# Designing a minibinder for a Butyrivibrio DUF2716 protein

A tryptophan in a loop marks this site on the DUF2716 domain-containing protein of an unclassified Butyrivibrio. The rest is mostly loops too, mixing aromatic and polar side chains. The starting binder has 63 residues, forming an N-terminal loop and two helices.

Target sequence: MRRITSDEEYNLIWDRIFSEFCFKPSYNEWKDQSWIKIPKSSKTYKIATSCWNEKAEAIVNSLFEEISDSEVYALDYQHDCFEYKPSEHIPYEYSYQDAGFNIYFPTYYPNGDYHFFIDKDWTYGMFGHPWKQEIVVWGKELIEQFDKLRKQGVPGIFID

Starting binder: MFPFSERFPSREEWKREQIENLLKSIEFHIRQIEENPGDERIVERSLSHIYDDAKRIREILAM

The predicted pose of the binder on its target:
Amino acid sequence: MRRITSDEEYNLIWDRIFSEFCFKPSYNEWKDQSWIKIPKSSKTYKIATSCWNEKAEAIVNSLFEEISDSEVYALDYQHDCFEYKPSEHIPYEYSYQDAGFNIYFPTYYPNGDYHFFIDKDWTYGMFGHPWKQEIVVWGKELIEQFDKLRKQGVPGIFID
Amino acid sequence: MFPFSERFPSREEWKREQIENLLKSIEFHIRQIEENPGDERIVERSLSHIYDDAKRIREILAM
Repeated sequence: MRRITSDEEYNLIWDRIFSEFCFKPSYNEWKDQSWIKIPKSSKTYKIATSCWNEKAEAIVNSLFEEISDSEVYALDYQHDCFEYKPSEHIPYEYSYQDAGFNIYFPTYYPNGDYHFFIDKDWTYGMFGHPWKQEIVVWGKELIEQFDKLRKQGVPGIFID
Repeated sequence: MFPFSERFPSREEWKREQIENLLKSIEFHIRQIEENPGDERIVERSLSHIYDDAKRIREILAM
């Protein structure tokens, strides 16, 4: 994985998120305007109310791995962002930098932050809403993978 | 961290929005610890995240 440390690369990615998805972050759940407008054909999934454990994160990682071995952006609003390959990713992986900083790789579960996982070609991805217990998935193949997983009935991933 | 931008009416409103989002993250991670006390990976990660959120709040306040 590669941490996105260049201000130029970081701002380019987030400027695109704000413009293409009309991303509107807000702390206020009852006045929440924290939503995205994505291009055509997305699907919303209701997820577990607690964070996904290591096994659940690994299962979700396998869905990304199944559709491509391309790099993906792992984007955590207000925190560190990364470029990675799902085939090389270990769940709950994070890297430490020196001097009192805890630097960690974001989970697929939107654990208190707005999370985006977007392929480098910007063709498929996932947005996680931290308080709605929802993910929005786009890209036909990725939706098919999430639908397959939901039909399997694995406990602790989706709302039963 | 996001620089101040035209999407926020003022620098003070930008700082407030950033801090409030970080406080919501802290609250979420405290709840994850309370709900999953036996899951060492969730507890360890949530504590680390809380610590980092507090440091980022201090950084914003110093701006």

All structures here are models, and whether a mutation strengthens, weakens or maintains binding is calculated, not measured. Each variant mutates the working design, the best binder so far, and is compared with it.

## 1. Phe28→His

Phe28→His leaves predicted binding about the same, and the working design keeps Phe28. In helix 1, the phenylalanine rests on target Cys51, Asn111 and Gly112, while histidine touches Gly112 and Trp131. A smaller, more polar ring apparently finds a comparable fit.

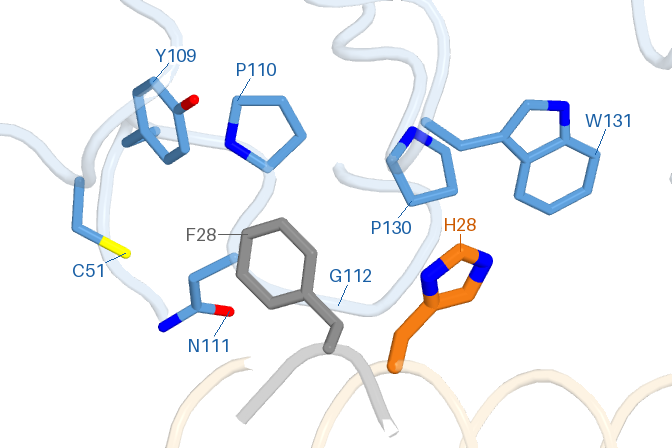
Phe28→His near target Cys51, Gly112 and Trp131, with the old side chain gray, the new one orange and target residues blue. Throughout, dashed lines are the polar contacts of just the one model drawn; the description keeps to bonds found in a majority of the models.

## 2. Leu22→Thr

The calculation strongly disfavors Leu22→Thr. Leucine lies against target Gln78 from helix 1, whereas the variant cannot be placed reliably. Threonine is shorter and branches near the backbone, so it may both cover less of the glutamine and weaken the helix.

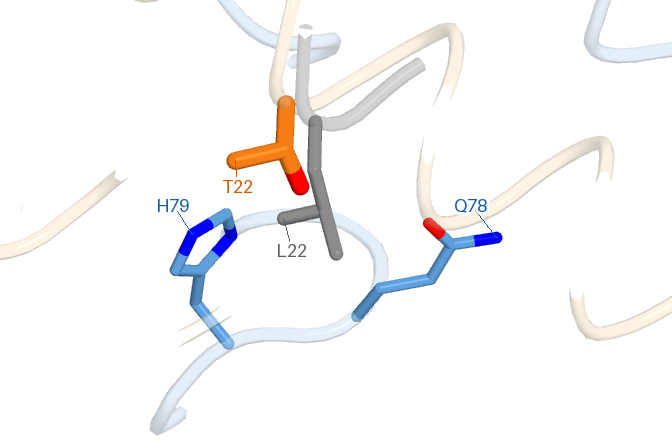
Leu22→Thr beside target Gln78 and His79.

## 3. Ser25→Phe

With Ser25→Phe, the binder is predicted to bind far more weakly. This helix 1 serine only grazes target Gly112 and Asp113, and the variant has no dependable binding geometry. A lightly touching residue need not have room to grow, and the ring probably crowds the target loop.

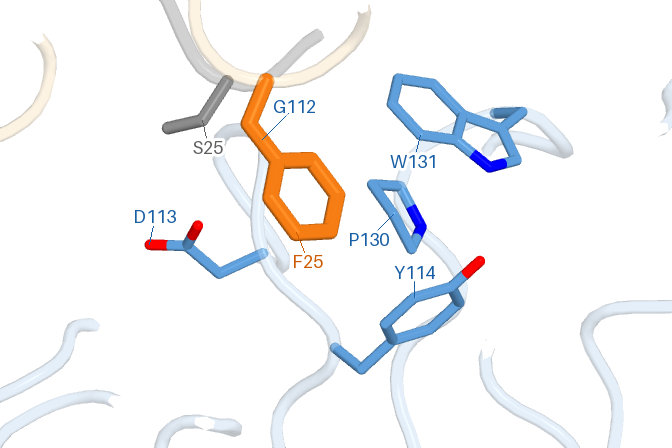
Ser25→Phe near target Gly112, Asp113 and Trp131.

## 4. Arg7→Gly

Arg7→Gly is heavily disfavored by the calculation. Arginine in the binder's N-terminal loop leans on target Phe18, and with glycine the complex becomes uncertain. Removing the side chain gives up that packing and may also loosen the loop.

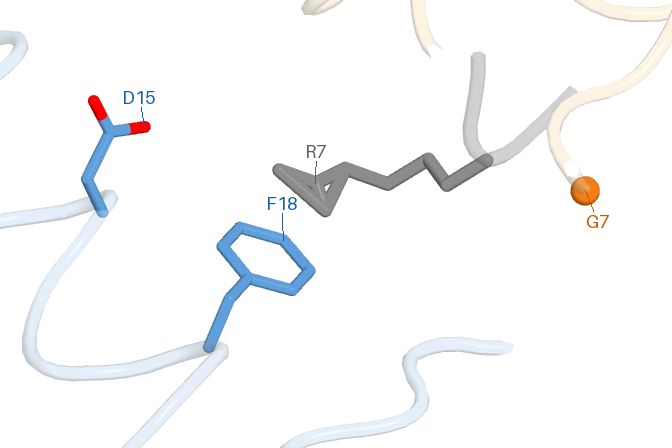
Arg7→Gly near target Asp15 and Phe18, with the variant laid onto the earlier design's pose.

## 5. Lys24→Arg, Arg41→Asp, Ile42→Glu

Together, Lys24→Arg, Arg41→Asp and Ile42→Glu weaken predicted binding. Lys24 in helix 1 lies along target Tyr27 and Trp131 and forms a salt bridge with Glu29. In helix 2, Arg41 brushes target Tyr92 and Ile42 makes no lasting contact. The variant's placement is unreliable, and either the bulkier arginine or the added negative charge could be responsible.

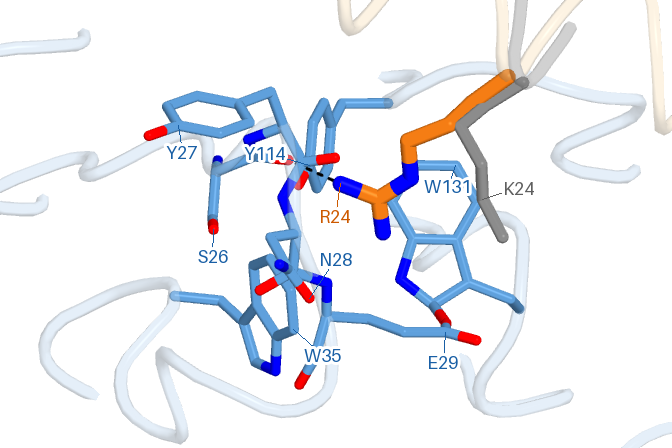
Lys24→Arg among target Tyr27, Glu29 and Trp131.

## 6. Asp52→Asn

Asp52→Asn is favored by the calculation and enters the working design. The helix 2 aspartate hardly meets target Asn102 and Tyr104. Asparagine settles against Phe101 and Asn102 and hydrogen-bonds to the latter's backbone. A neutral amide can donate hydrogen bonds and is easier to bury than a carboxylate, which plausibly explains the gain. Binder Arg31 and Gln32 also pick up target Thr49 and Ser50, although Lys55 loses its bond to target Gly100.

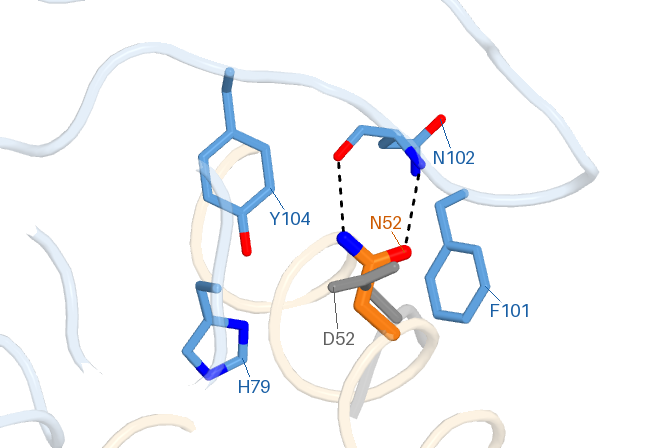
Asp52→Asn beside target Phe101, Asn102 and Tyr104.

## 7. Arg41→Gln, Ile42→Glu, Ser48→Ala

The combination of Arg41→Gln, Ile42→Glu and Ser48→Ala is predicted to bind much more weakly. In the working design, Arg41 now pairs with target Glu54, Ile42 touches target Asn53, and Ser48 hydrogen-bonds to target Asn102. The variant, which has no trustworthy fit, gives up a positive charge, a nonpolar side chain and a hydroxyl on helix 2. Their separate costs are unknown.

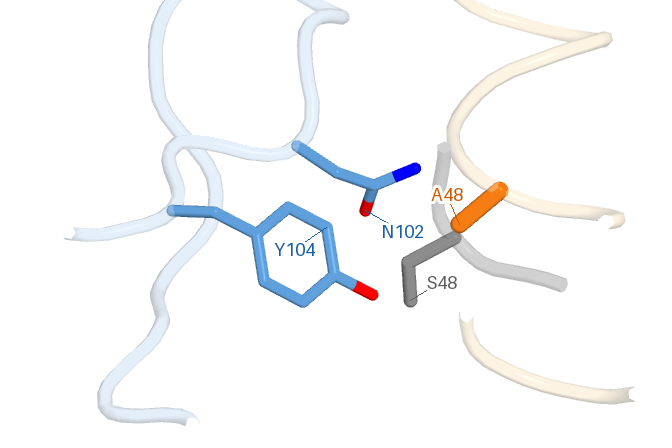
Ser48→Ala next to target Asn102 and Tyr104.

## 8. His49→Arg

Predicted binding falls sharply with His49→Arg. The helix 2 histidine packs against target Tyr104 and hydrogen-bonds to it. Arginine reaches instead to target His79 and makes a salt bridge with Asp76. Binder Arg41 and Arg45 gain salt bridges to target Glu93, while helix 1 lets go of target Thr49, Ser50 and Tyr109. The new ion pairs seem a poor exchange for the close fit of the ring.

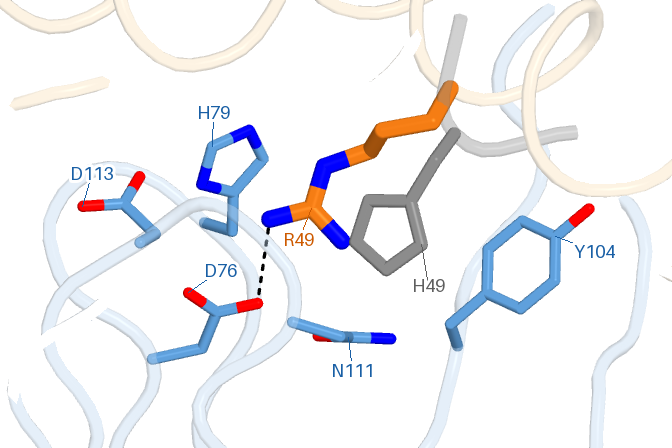
His49→Arg among target Asp76, His79 and Tyr104.

## 9. Ser48→Asn, His49→Arg

Pairing Ser48→Asn with His49→Arg is also strongly disfavored by the calculation. Asn48 keeps the serine's contacts and adds a hydrogen bond to target Tyr104. Arg49 bridges to target Asp76 and Asp113, again leaving Tyr104, and the same helix 1 contacts disappear. Arginine alone gives a large predicted loss, so this says little about Asn48 except that it offers no rescue.

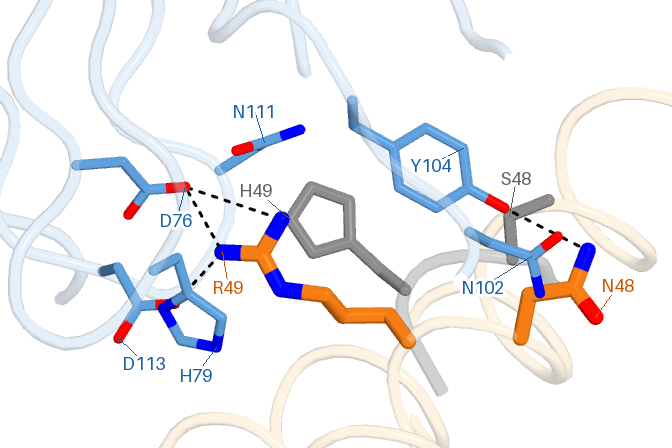
Ser48→Asn and His49→Arg near target Asp76, Asn102, Tyr104 and Asp113.

## 10. Arg45→Trp, Ser48→Thr

Arg45→Trp with Ser48→Thr is predicted to bind far more weakly. Arg45 extends from helix 2 over target Tyr92 and Tyr104 to hydrogen-bond with the Phe105 backbone, while Ser48 sits against target Asn102 and Tyr104. No convincing complex emerges for the variant. A rigid indole may fail to follow the arginine's path, or threonine's extra methyl may crowd its neighbors.

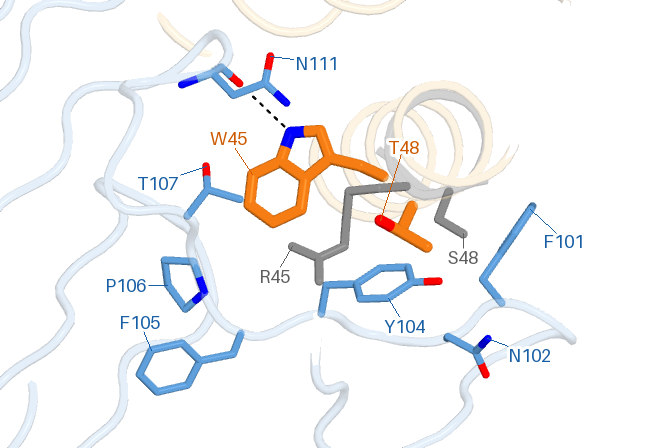
Arg45→Trp and Ser48→Thr around target Asn102, Tyr104 and Phe105.

## 11. Phe28→His, Arg56→Thr

The calculation disfavors Phe28→His combined with Arg56→Thr. Histidine again shifts toward target Trp131. On helix 2, Arg56 hydrogen-bonds to target Gln78 and His79, pairs with Asp80 and lies on Phe101, whereas threonine only skims Phe101. Since His28 was neutral earlier, losing the arginine is the likelier cause, though that comparison predates Asn52.

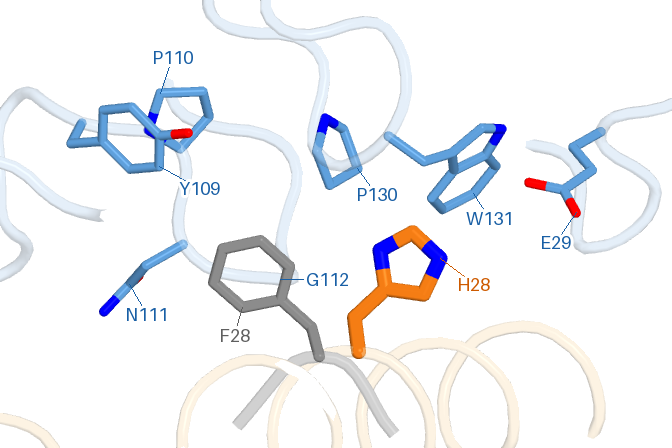
Phe28→His near target Tyr109, Gly112 and Trp131.

## 12. Arg7→Ile, Asn21→Leu, Asp53→Asn

With Arg7→Ile, Asn21→Leu and Asp53→Asn, the binder is predicted to bind more tightly, and all three join the working design. In helix 1, Leu21 trades a hydrogen bond to the target Pro25 backbone for packing against Pro25, Ser26, Tyr27 and Trp131, an aromatic patch that should suit leucine. Ile7 moves from target Phe18 to Lys24, and binder Asn53 keeps the aspartate's hydrogen bond to target His79. This variant alone cannot apportion the credit.

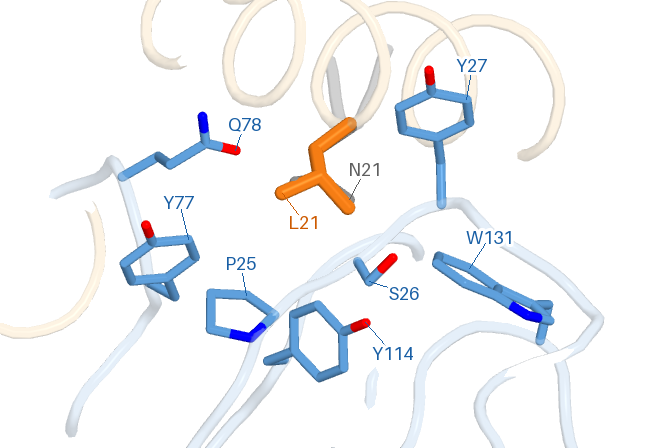
Asn21→Leu among target Pro25, Ser26, Tyr27 and Trp131.

## 13. Leu22→Pro, Phe28→Trp

Leu22→Pro plus Phe28→Trp brings a steep drop in predicted binding. Trp28 retains the phenylalanine's partners and adds target Tyr109 and Trp131. Pro22, however, scarcely reaches target Gln78, and binder Gln18 loses hydrogen bonds to target Tyr77 and Gln78. Proline probably distorts helix 1, though a cost from the tryptophan cannot be excluded.

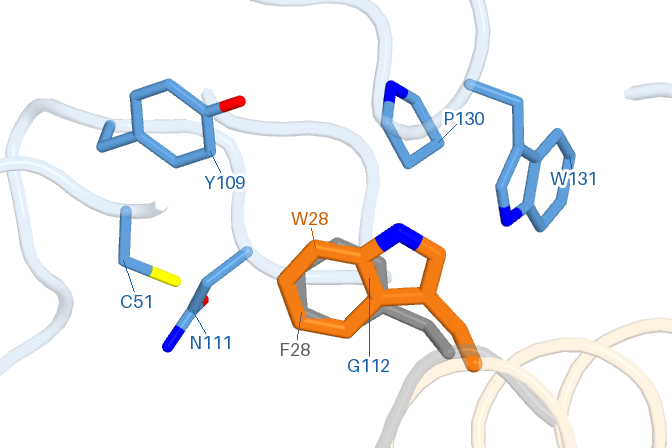
Phe28→Trp among target Cys51, Tyr109, Gly112 and Trp131.

## 14. Glu59→Arg

Glu59→Arg makes little difference to predicted binding, so Glu59 stays. Both side chains rest on target Phe101 from late in helix 2. The contact presumably uses their hydrocarbon stems, leaving the charge unimportant.

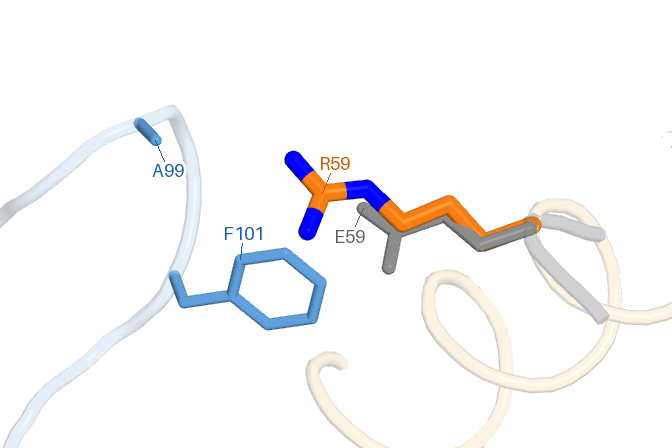
Glu59→Arg beside target Ala99 and Phe101.

## 15. Phe8→Trp, Leu22→Trp

Phe8→Trp with Leu22→Trp is favored by the calculation, and both are carried forward. Phe8 in the binder's loop has no stable target contact, but tryptophan reaches target Phe18 and Pro25. Trp22 lies on target Gln78 as leucine does. Binder Gln32, Glu35 and Ile42 gain contacts around target Ser50 and Cys51, while Ser48 loses hydrogen bonds. The broad indoles probably cover more surface, but neither is tested alone.

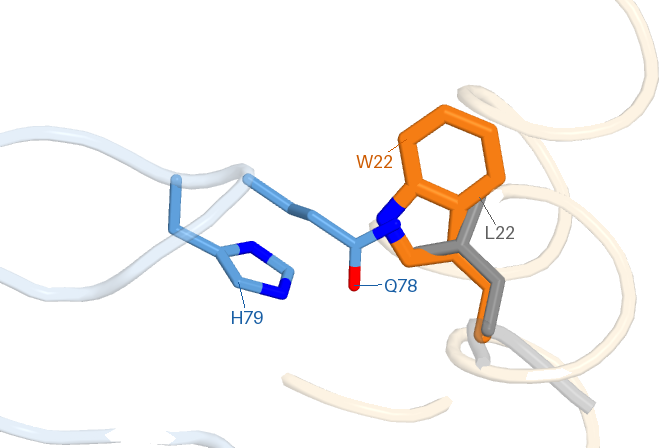
Leu22→Trp beside target Gln78 and His79.

## 16. Leu21→Asn

The reversion Leu21→Asn is predicted to bind more weakly, so leucine remains. Leu21 now contacts target Ser26, Tyr27, Gln78 and Trp131, and asparagine keeps only Tyr27. Binder Gln32 also loses target Cys51. This single mutation supports a real role for nonpolar packing here, and suggests that leucine contributed in variant 12.

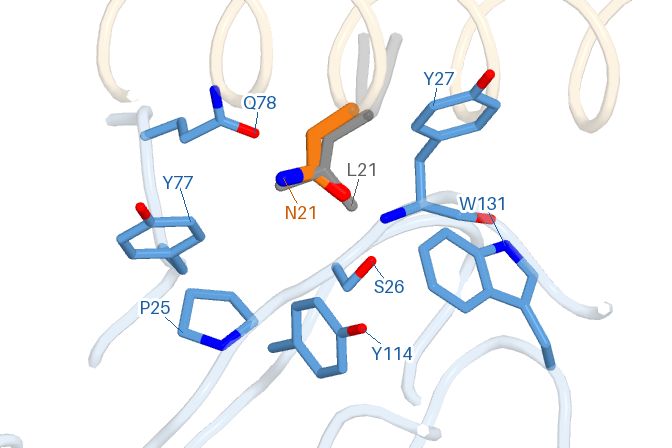
Leu21→Asn among target Ser26, Tyr27, Gln78 and Trp131.

## What the predictions favor on this target

Variant 15 is the best design, with a confidently modelled interface and much tighter predicted binding than the start. It carries Ile7, Trp8, Leu21, Trp22, Asn52 and Asn53.

Final binder: MFPFSEIWPSREEWKREQIELWLKSIEFHIRQIEENPGDERIVERSLSHIYNNAKRIREILAM

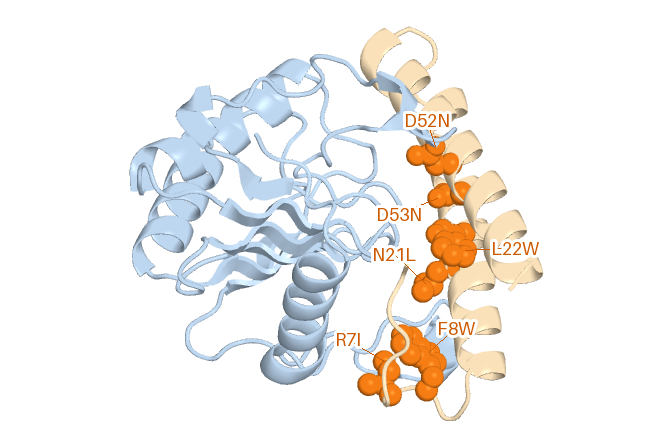
The final complex, with the target pale blue, the binder pale orange and side chains that differ from the start as orange spheres.

Single mutations give the clearest advice. The predictions favor leucine at binder position 21 against target Tyr27 and Trp131, a neutral amide at 52 against target Phe101 and Asn102, and histidine at 49 against target Tyr104. Position 25 seems to need a small residue beside target Gly112, and position 22 a bulky, helix-compatible one over target Gln78. The binder's loop covers target Phe18 with Ile7 and Trp8, both introduced in combinations.

On evidence from combined mutations only, it is prudent to keep binder Lys24, Arg41, Ile42, Arg45, Ser48 and Arg56. Position 28 accepts phenylalanine or, in the starting design, histidine, and 59 accepts either charge.

The calculations argue against glycine at 7, threonine or proline at 22, phenylalanine at 25 and arginine at 49. Overall they favor close nonpolar packing and neutral hydrogen bonding, and added salt bridges do not appear to make up for a disturbed fit.